# Single swaps in a nanobody against ribosomal protein bL9

The target was large ribosomal subunit protein bL9 from Oleidesulfovibrio alaskensis.

Target sequence: MKVILRADVENLGKLGDIVEVRPGYGRNFLLPQGMAMAATASNMKVFEMERRKLQAEMDAVRATATTLAEKIAAADVSIAVRVGENDKLYGSVTPAHIADALAEAGVEIDRRRILLDAPIRNLGEYDVRVRLHADVEAVIALKVVAEGRTEEADAEESAAEEPAVEEAAE

Starting nanobody, numbered sequentially along the chain: QVQLVESGGGLVQPGGSLRLSCAASGFTFSEYSMIWVRQAPGKGPEWIAYINRSGNTLIDDSTKGRFTISRDNAKNTLYLQMTSLKPEDTALYYCARRGGNDFGKDYRGPGTQVTVSS

Structure prediction before any mutation:
């Protein structure tokens, strides 16, 4: 089915584009959410009357995403995790953990926006991508460090049962 | 700088034909959708025709069968072929760019006058 886009849709098109979509995607997703309308001459006239309003709404969303991207780029994000042998994590760092760490730094994002191919299982520094909008991406400068940084090394290895609880070092 | 310049208007008798051109510069023409709009004196703008990047078109019902929109991406030019012109078609005709990040700007040309006198 052909539809007129009422917003930028990632991997589909931009506001005002007429695109061909699968009928199920159009009927069950785009149309009910107000993201598109049927591609008719009458609806194109309606779109052209609303275009400036829709563009202004899109510009505001994009501006908000750009501001958020700047905050993310400026944030120093660290996650302290428990480690085992060879600095491998007992678990992993997931998008949810990263979103929580960003929230602690005063930056709130939806964890589903975090582009992480696989959970992080090692200490180190990572550049984690975030898709905030169709045209706006940010990179999180993430540090994954060992919890309880006093004498962490192999002390945690011998403590397969021992919790090594330390305050975060500054 | 984005620039759109229309040409091909003029005075024509009812039943006549005109071909309007819109020369584009300052942007990658092939990556944008384009429209034709007309505005008669004392009336609001009226959308007439749309063409996307792939050449798919949509034409207003009142001019369907009489007007045809086309594009030549090699020449960065948009066209409106008008036939069977009526006095009601008298208006300023302009092209506009769509499908970009316009940031509230309205990228259009100054227009070309079409006058159909009886």
């Amino acid at each position: 089915m052909k539809v007129i886009l009422r917003a930028d849709v990632e991997n589909l098109g931009k506001l005002g584009d007429i695109v061909e979509v699968r009928p199920g995607y159009g009927r069950n997703f785009l149309l009910p959410q107000g993201m598109a309308m049927a591609a008719t001459a009458s609806n194109m006239k309606v779109f052209e009357m609303e275009r400036r309003k829709l563009q202004a709404e899109m510009d505001a969303v994009r501006a908000t995403a750009t501001t958020l991207a700047e905050k993310i780029a400026a944030a120093d994000v660290s996650i302290a995790v428990r480690v085992g042998e060879n600095d491998k994590l007992y678990g992993s760092v997931t998008p949810a953990h990263i979103a929580d760490a960003l929230a602690e730094a005063g930056v709130e994002i939806d964890r589903r926006r975090i582009l992480l191919d696989a959970p992080i299982r090692n200490l180190g520094e990572y550049d984690v991508r975030v898709r905030l909008h169709a045209d706006v991406e940010a990179v999180i400068a993430l540090k994954v460090v060992a919890e309880g940084r006093t004498e962490e090394a192999d002390a945690e290895e011998s403590a397969a049962e021992e919790p090594a609880v330390e305050e975060a070092a500054e | 700088q984005v620039q759109l310049v229309e040409s091909g208007g003029g005075l024509v008798q009812p039943g006549g034909s005109l071909r309007l051109s819109c020369a584009a510069s300052g942007f990658t023409f092939s990556e944008y959708s384009m429209i034709w709009v007309r505005q008669a004196p004392g009336k609001g703008p009226e959308w007439i025709a749309y063409i996307n990047r792939s050449g798919n078109t949509l034409i207003d019902d009142s001019t369907k069968g009489r007007f045809t929109i086309s594009r030549d991406n090699a020449k960065n030019t948009l066209y409106l072929q008008m036939t069977s012109l009526k006095p009601e078609d008298t208006a300023l005709y302009y092209c506009a760019r769509r499908g970009g990040n316009d940031f509230g700007k309205d990228y259009r040309g100054p227009g070309t006058q079409v006058t159909v006198s009886s």

All structures and binding effects described here were computed, and none was measured.

## R98L

The swap R98L in CDR3 lowered predicted affinity relative to the starting design, which remained the parent. The arginine had formed a salt bridge with target E48 and rested against target R51, despite their shared charge. The mutant could not be placed reliably on the target, possibly because leucine had no charge to offer E48.

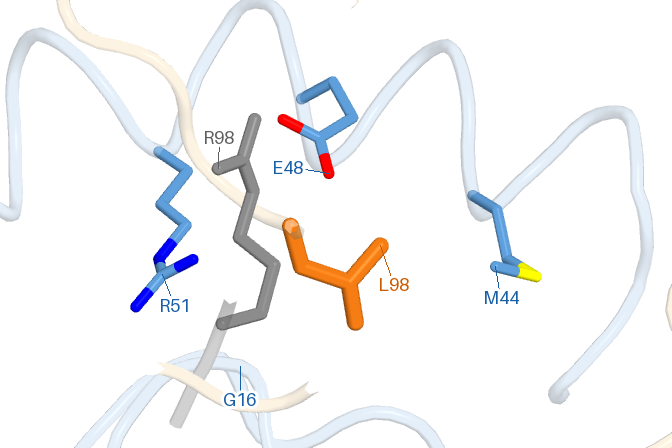
R98L, with the old side chain in gray, the new one in orange and target G16, M44, E48 and R51 in blue. Only one of the repeated predictions is pictured each time, with dashes for its possible hydrogen bonds; the text follows the consensus of the predictions, so the two can differ.

## N52D

With N52D in CDR2, the nanobody was a better predicted binder, and this mutant became the parent. Aspartate kept the asparagine's hydrogen bond to the backbone of target I18, although it put a negative charge near target D17. Nearby, binder N56 gained a hydrogen bond to the I18 backbone and settled against that residue, while binder R53 came close to the like-charged target K14. The added N56 contacts may have outweighed the repulsions.

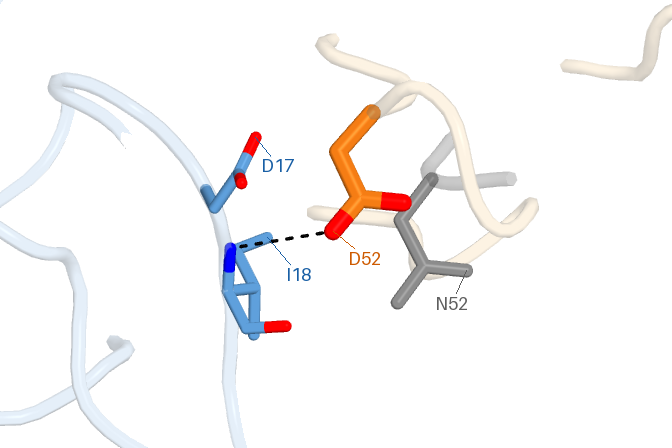
N52D beside target D17 and I18.

## G104D

Predicted affinity was lower with G104D in CDR3, so the glycine stayed. It had only grazed target Q55, and the aspartate found no lasting partner. The contacts did not explain the loss, though the loop may have needed glycine's backbone freedom.

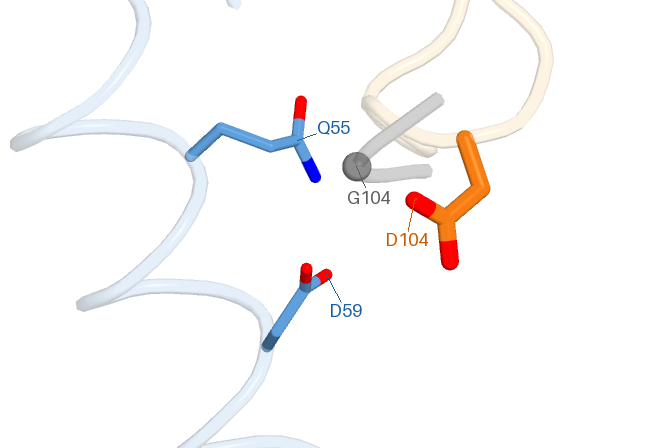
G104D with target Q55 and D59.

## L58Q

L58Q in CDR2 gave a far poorer predicted binder than the parent. The leucine had nestled among target I4, I18, A39, T40 and M44, a largely nonpolar patch. With glutamine, no dependable binding mode emerged. A polar amide was probably costly to bury there.

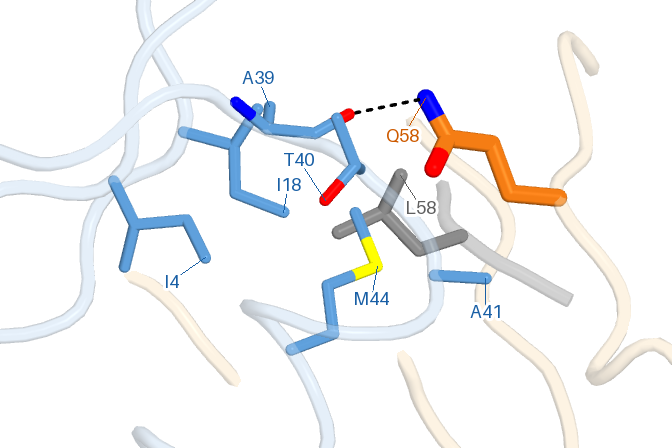
L58Q among target I4, I18, A39, T40, A41 and M44.

## S33K

The CDR1 mutant S33K had lower predicted affinity and was set aside. Serine had only brushed target G16 and D17, whereas lysine lay against G16 and formed a salt bridge with D17. However, binder D52 and N56 lost their hydrogen bonds to the target I18 backbone, and N56 also lost its packing there. The new charge pair apparently did not repay the disturbance to CDR2.

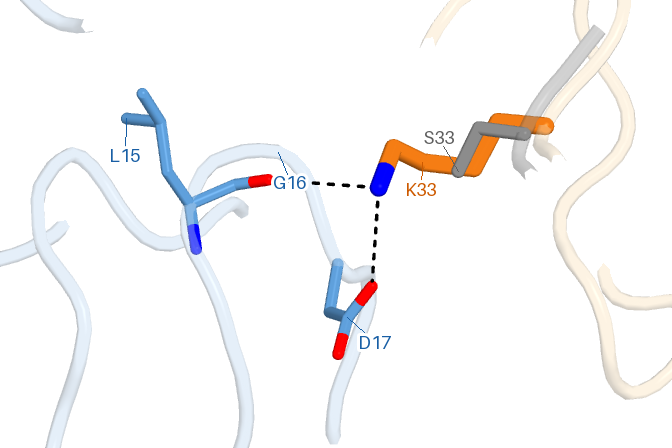
S33K near target L15, G16 and D17.

## D106F

D106F in CDR3 left predicted affinity far below the parent's. The aspartate had made salt bridges with R51 and R52 on a target helix, and the mutant's position on the target was uncertain. An uncharged ring presumably could not replace a carboxylate facing these arginines.

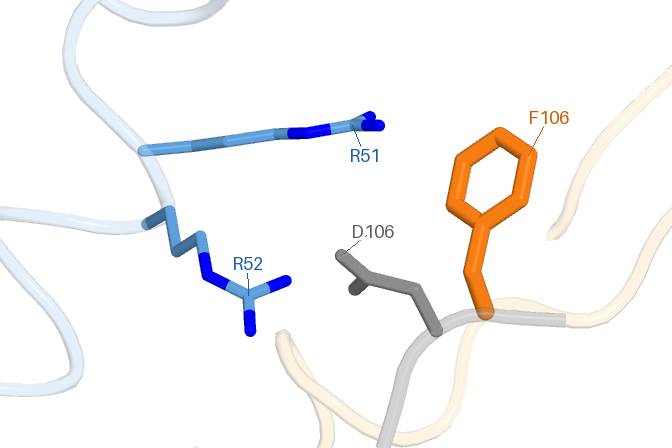
D106F with target R51 and R52.

## I59R

I59R in CDR2 made the nanobody a poorer predicted binder and was not kept. Isoleucine and arginine alike made only glancing contact with target A41, while binder I35 gained packing against target E48 in the mutant. Nothing in these contacts clearly accounted for the decline.

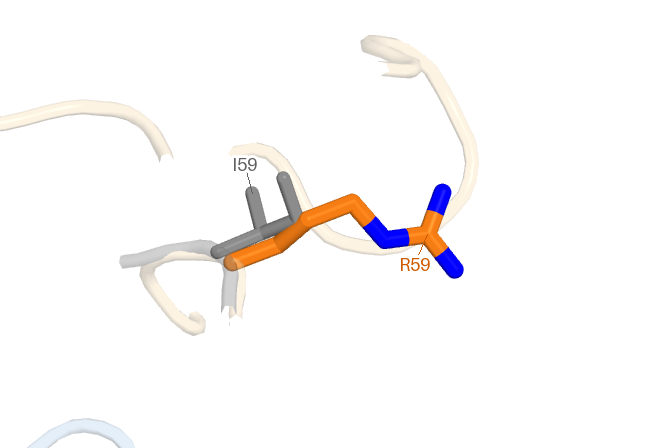
I59R, with no target residue close enough to be drawn.

## D52V

Predicted affinity was much lower after D52V in CDR2, so aspartate was retained. Valine removed the like charge near target D17, but its side chain could not hydrogen-bond to the target I18 backbone, and no trustworthy complex was obtained. Since asparagine and aspartate had both made that bond, polarity here seemed to matter more than avoiding repulsion.

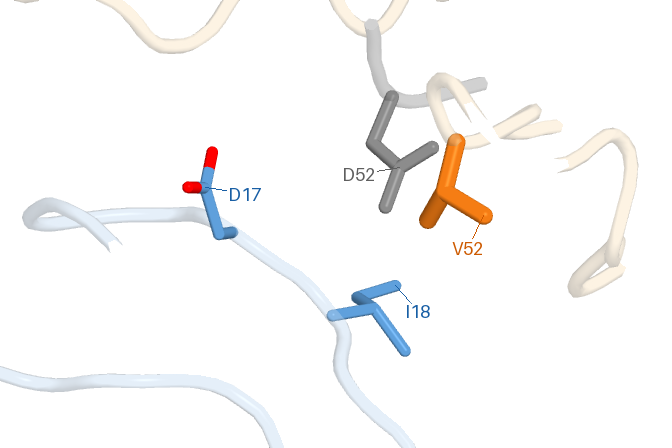
D52V beside target D17 and I18.

## R98Q

The CDR3 swap R98Q produced a far poorer predicted binder, with no well-defined placement on the target. Glutamine was polar, but also neutral and shorter than arginine. It probably could not stand in for the parent's salt bridge with target E48 and its contact with target R51.

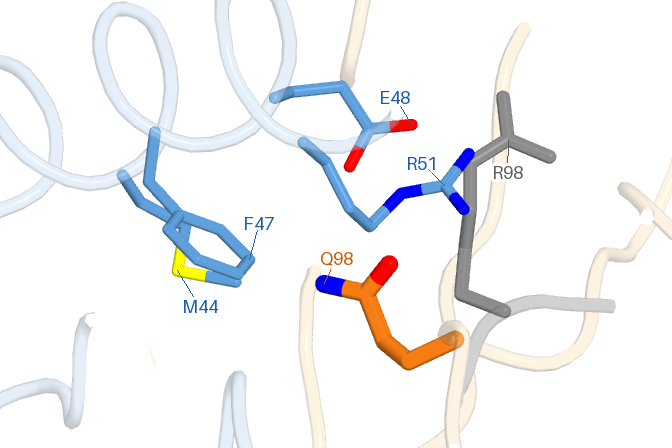
R98Q with target M44, F47, E48 and R51.

## Y50L

Y50L in CDR2 sharply lowered predicted affinity. In the parent, the tyrosine had hydrogen-bonded to the backbone of target G16 while pressing against target I18 and M44. The mutant had no convincing bound arrangement, suggesting that hydrophobicity alone could not make up for the ring and its hydroxyl.

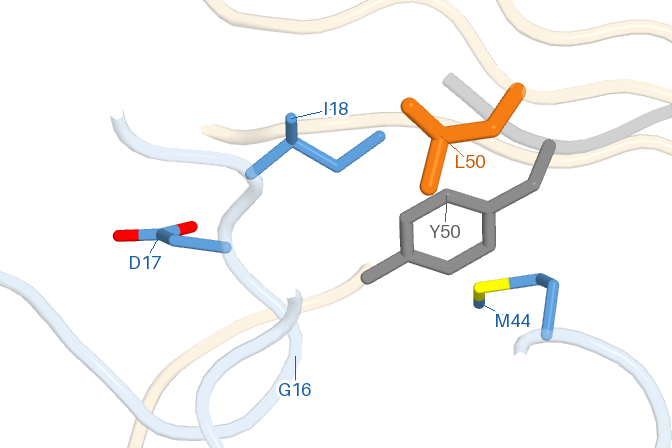
Y50L near target G16, D17, I18 and M44.

## F103W

F103W in CDR3 gave a far better predicted binder and joined N52D in the parent. Phenylalanine had leaned only on target Q55. Tryptophan lay against target L15, G16, F47, R51 and Q55 and hydrogen-bonded to the L15 backbone, while its own backbone bonded to R51 and Q55. The close approach of like charges between binder R53 and target K14 also disappeared. The larger indole, with an NH donor that phenylalanine lacked, appeared well suited to spanning the space between the target's loop and helix.

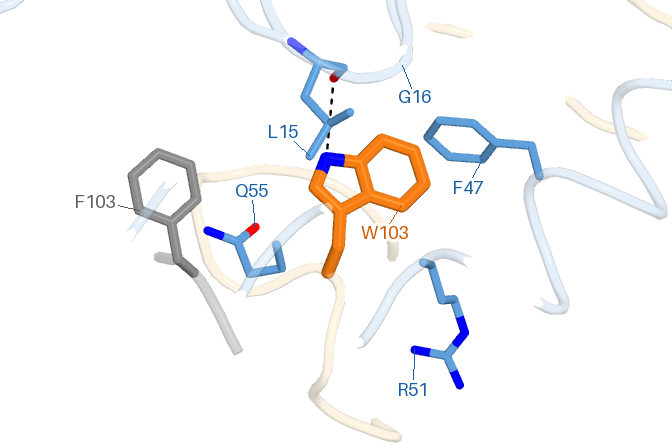
F103W with target L15, G16, F47, R51 and Q55, the earlier binder overlaid on the mutant's pose.

## R98Y

Against the updated parent, R98Y in CDR3 had much lower predicted affinity. Arginine had still paired with target E48 and lain alongside target R51, whereas the tyrosine mutant could not be positioned with any certainty. Leucine, glutamine and tyrosine had all fallen short, which pointed to a need for the positive charge, perhaps together with arginine's reach.

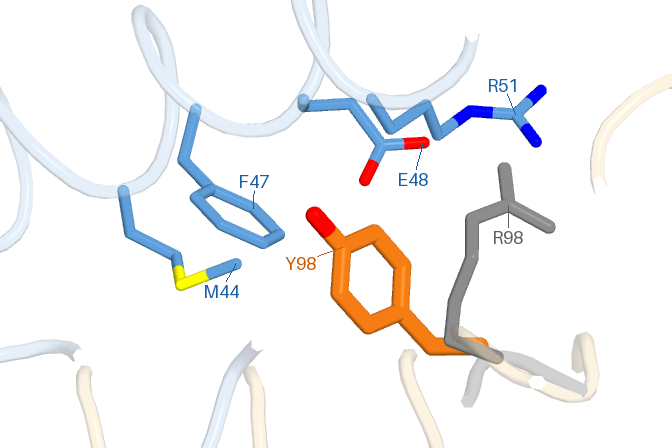
R98Y overlaid on the parent's pose, with target M44, F47, E48 and R51.

## N56S

Predicted affinity was essentially unchanged by N56S in CDR2, and the parent kept its asparagine. Serine preserved the packing against target I18 but lost the hydrogen bond to its backbone. That bond therefore seemed dispensable in this parent, casting doubt on it as the source of the earlier N52D gain.

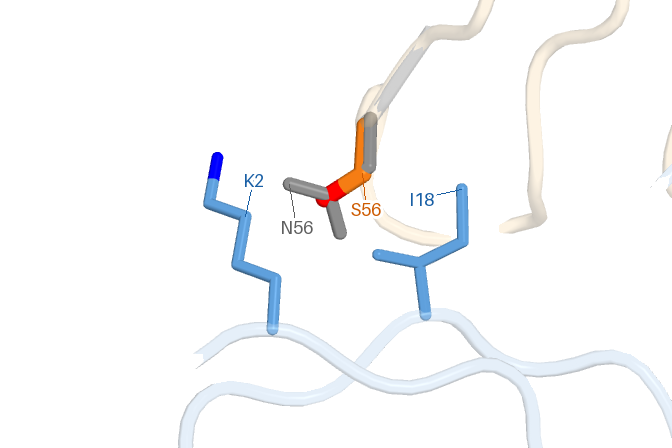
N56S beside target K2 and I18.

## L58E

The CDR2 mutant L58E was a much poorer predicted binder, and its binding mode was unresolved. Glutamate brought a charge to the position where leucine had covered target I4, I18, A39, T40 and M44. As with glutamine, the likely cost was stripping water from a polar group against a mostly nonpolar surface.

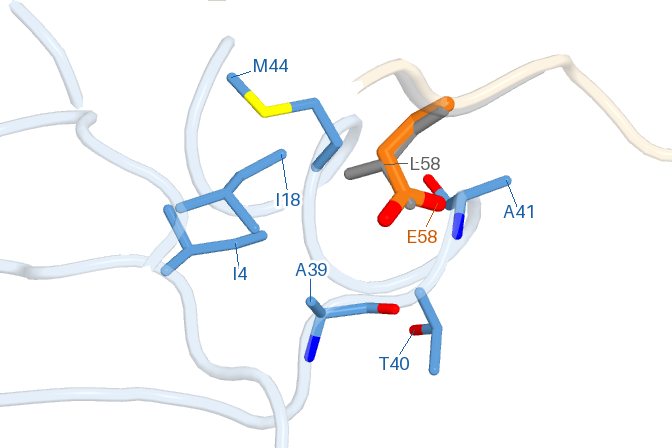
L58E overlaid on the parent's pose, with target I4, I18, A39, T40, A41 and M44.

## I35H

With I35H in CDR1, predicted affinity was far lower than the parent's. Isoleucine had made only marginal contact with target E48, yet the histidine mutant yielded no reliable complex. So light a contact did not explain so large a loss, although I35 may have supported neighboring binder side chains.

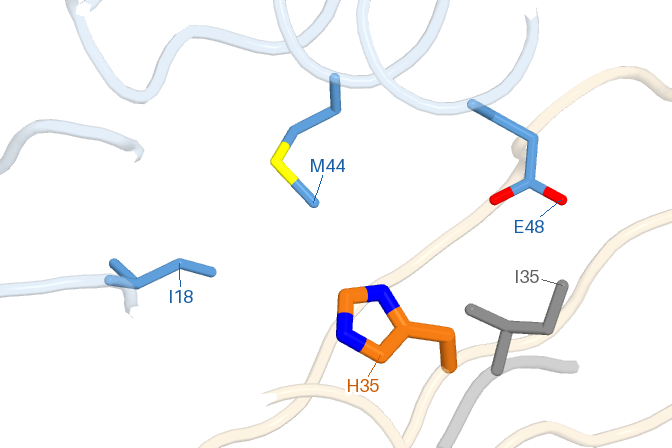
I35H near target I18, M44 and E48.

## The resulting design and what the target favored

The best design was N52D/F103W, a far better predicted binder than the start, with an interface modelled at moderate confidence.

Final sequence: QVQLVESGGGLVQPGGSLRLSCAASGFTFSEYSMIWVRQAPGKGPEWIAYIDRSGNTLIDDSTKGRFTISRDNAKNTLYLQMTSLKPEDTALYYCARRGGNDWGKDYRGPGTQVTVSS

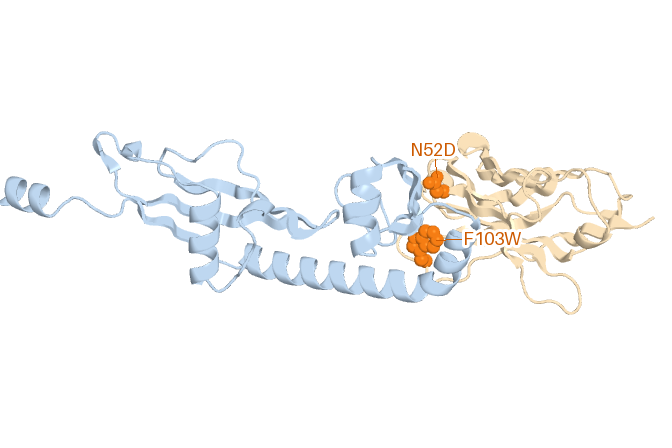
The whole N52D/F103W complex, with the target in pale blue, the binder in pale orange and the swapped side chains as orange spheres.

In the binder's CDR2, the predictions favored a nonpolar leucine at 58 and a tyrosine at 50 over target I18 and M44. Position 52 did best with a polar side chain bonded to the target I18 backbone, aspartate ahead of asparagine, while 56 accepted asparagine or serine. Binder R53 paired with target D17, framework D60 paired with target K45, and framework W47 covered target A41, M44 and K45, though none of these was varied.

In CDR3, the predictions favored tryptophan at 103 between the target's loop and helix, arginine at 98 opposite target E48, and aspartate at 106 facing target R51 and R52. They argued against neutral replacements for those charges, polar side chains at 58, leucine at 50 and valine at 52. Light contact did not make a position free to change: the computed results also disfavored lysine at 33, histidine at 35, arginine at 59 and aspartate at 104.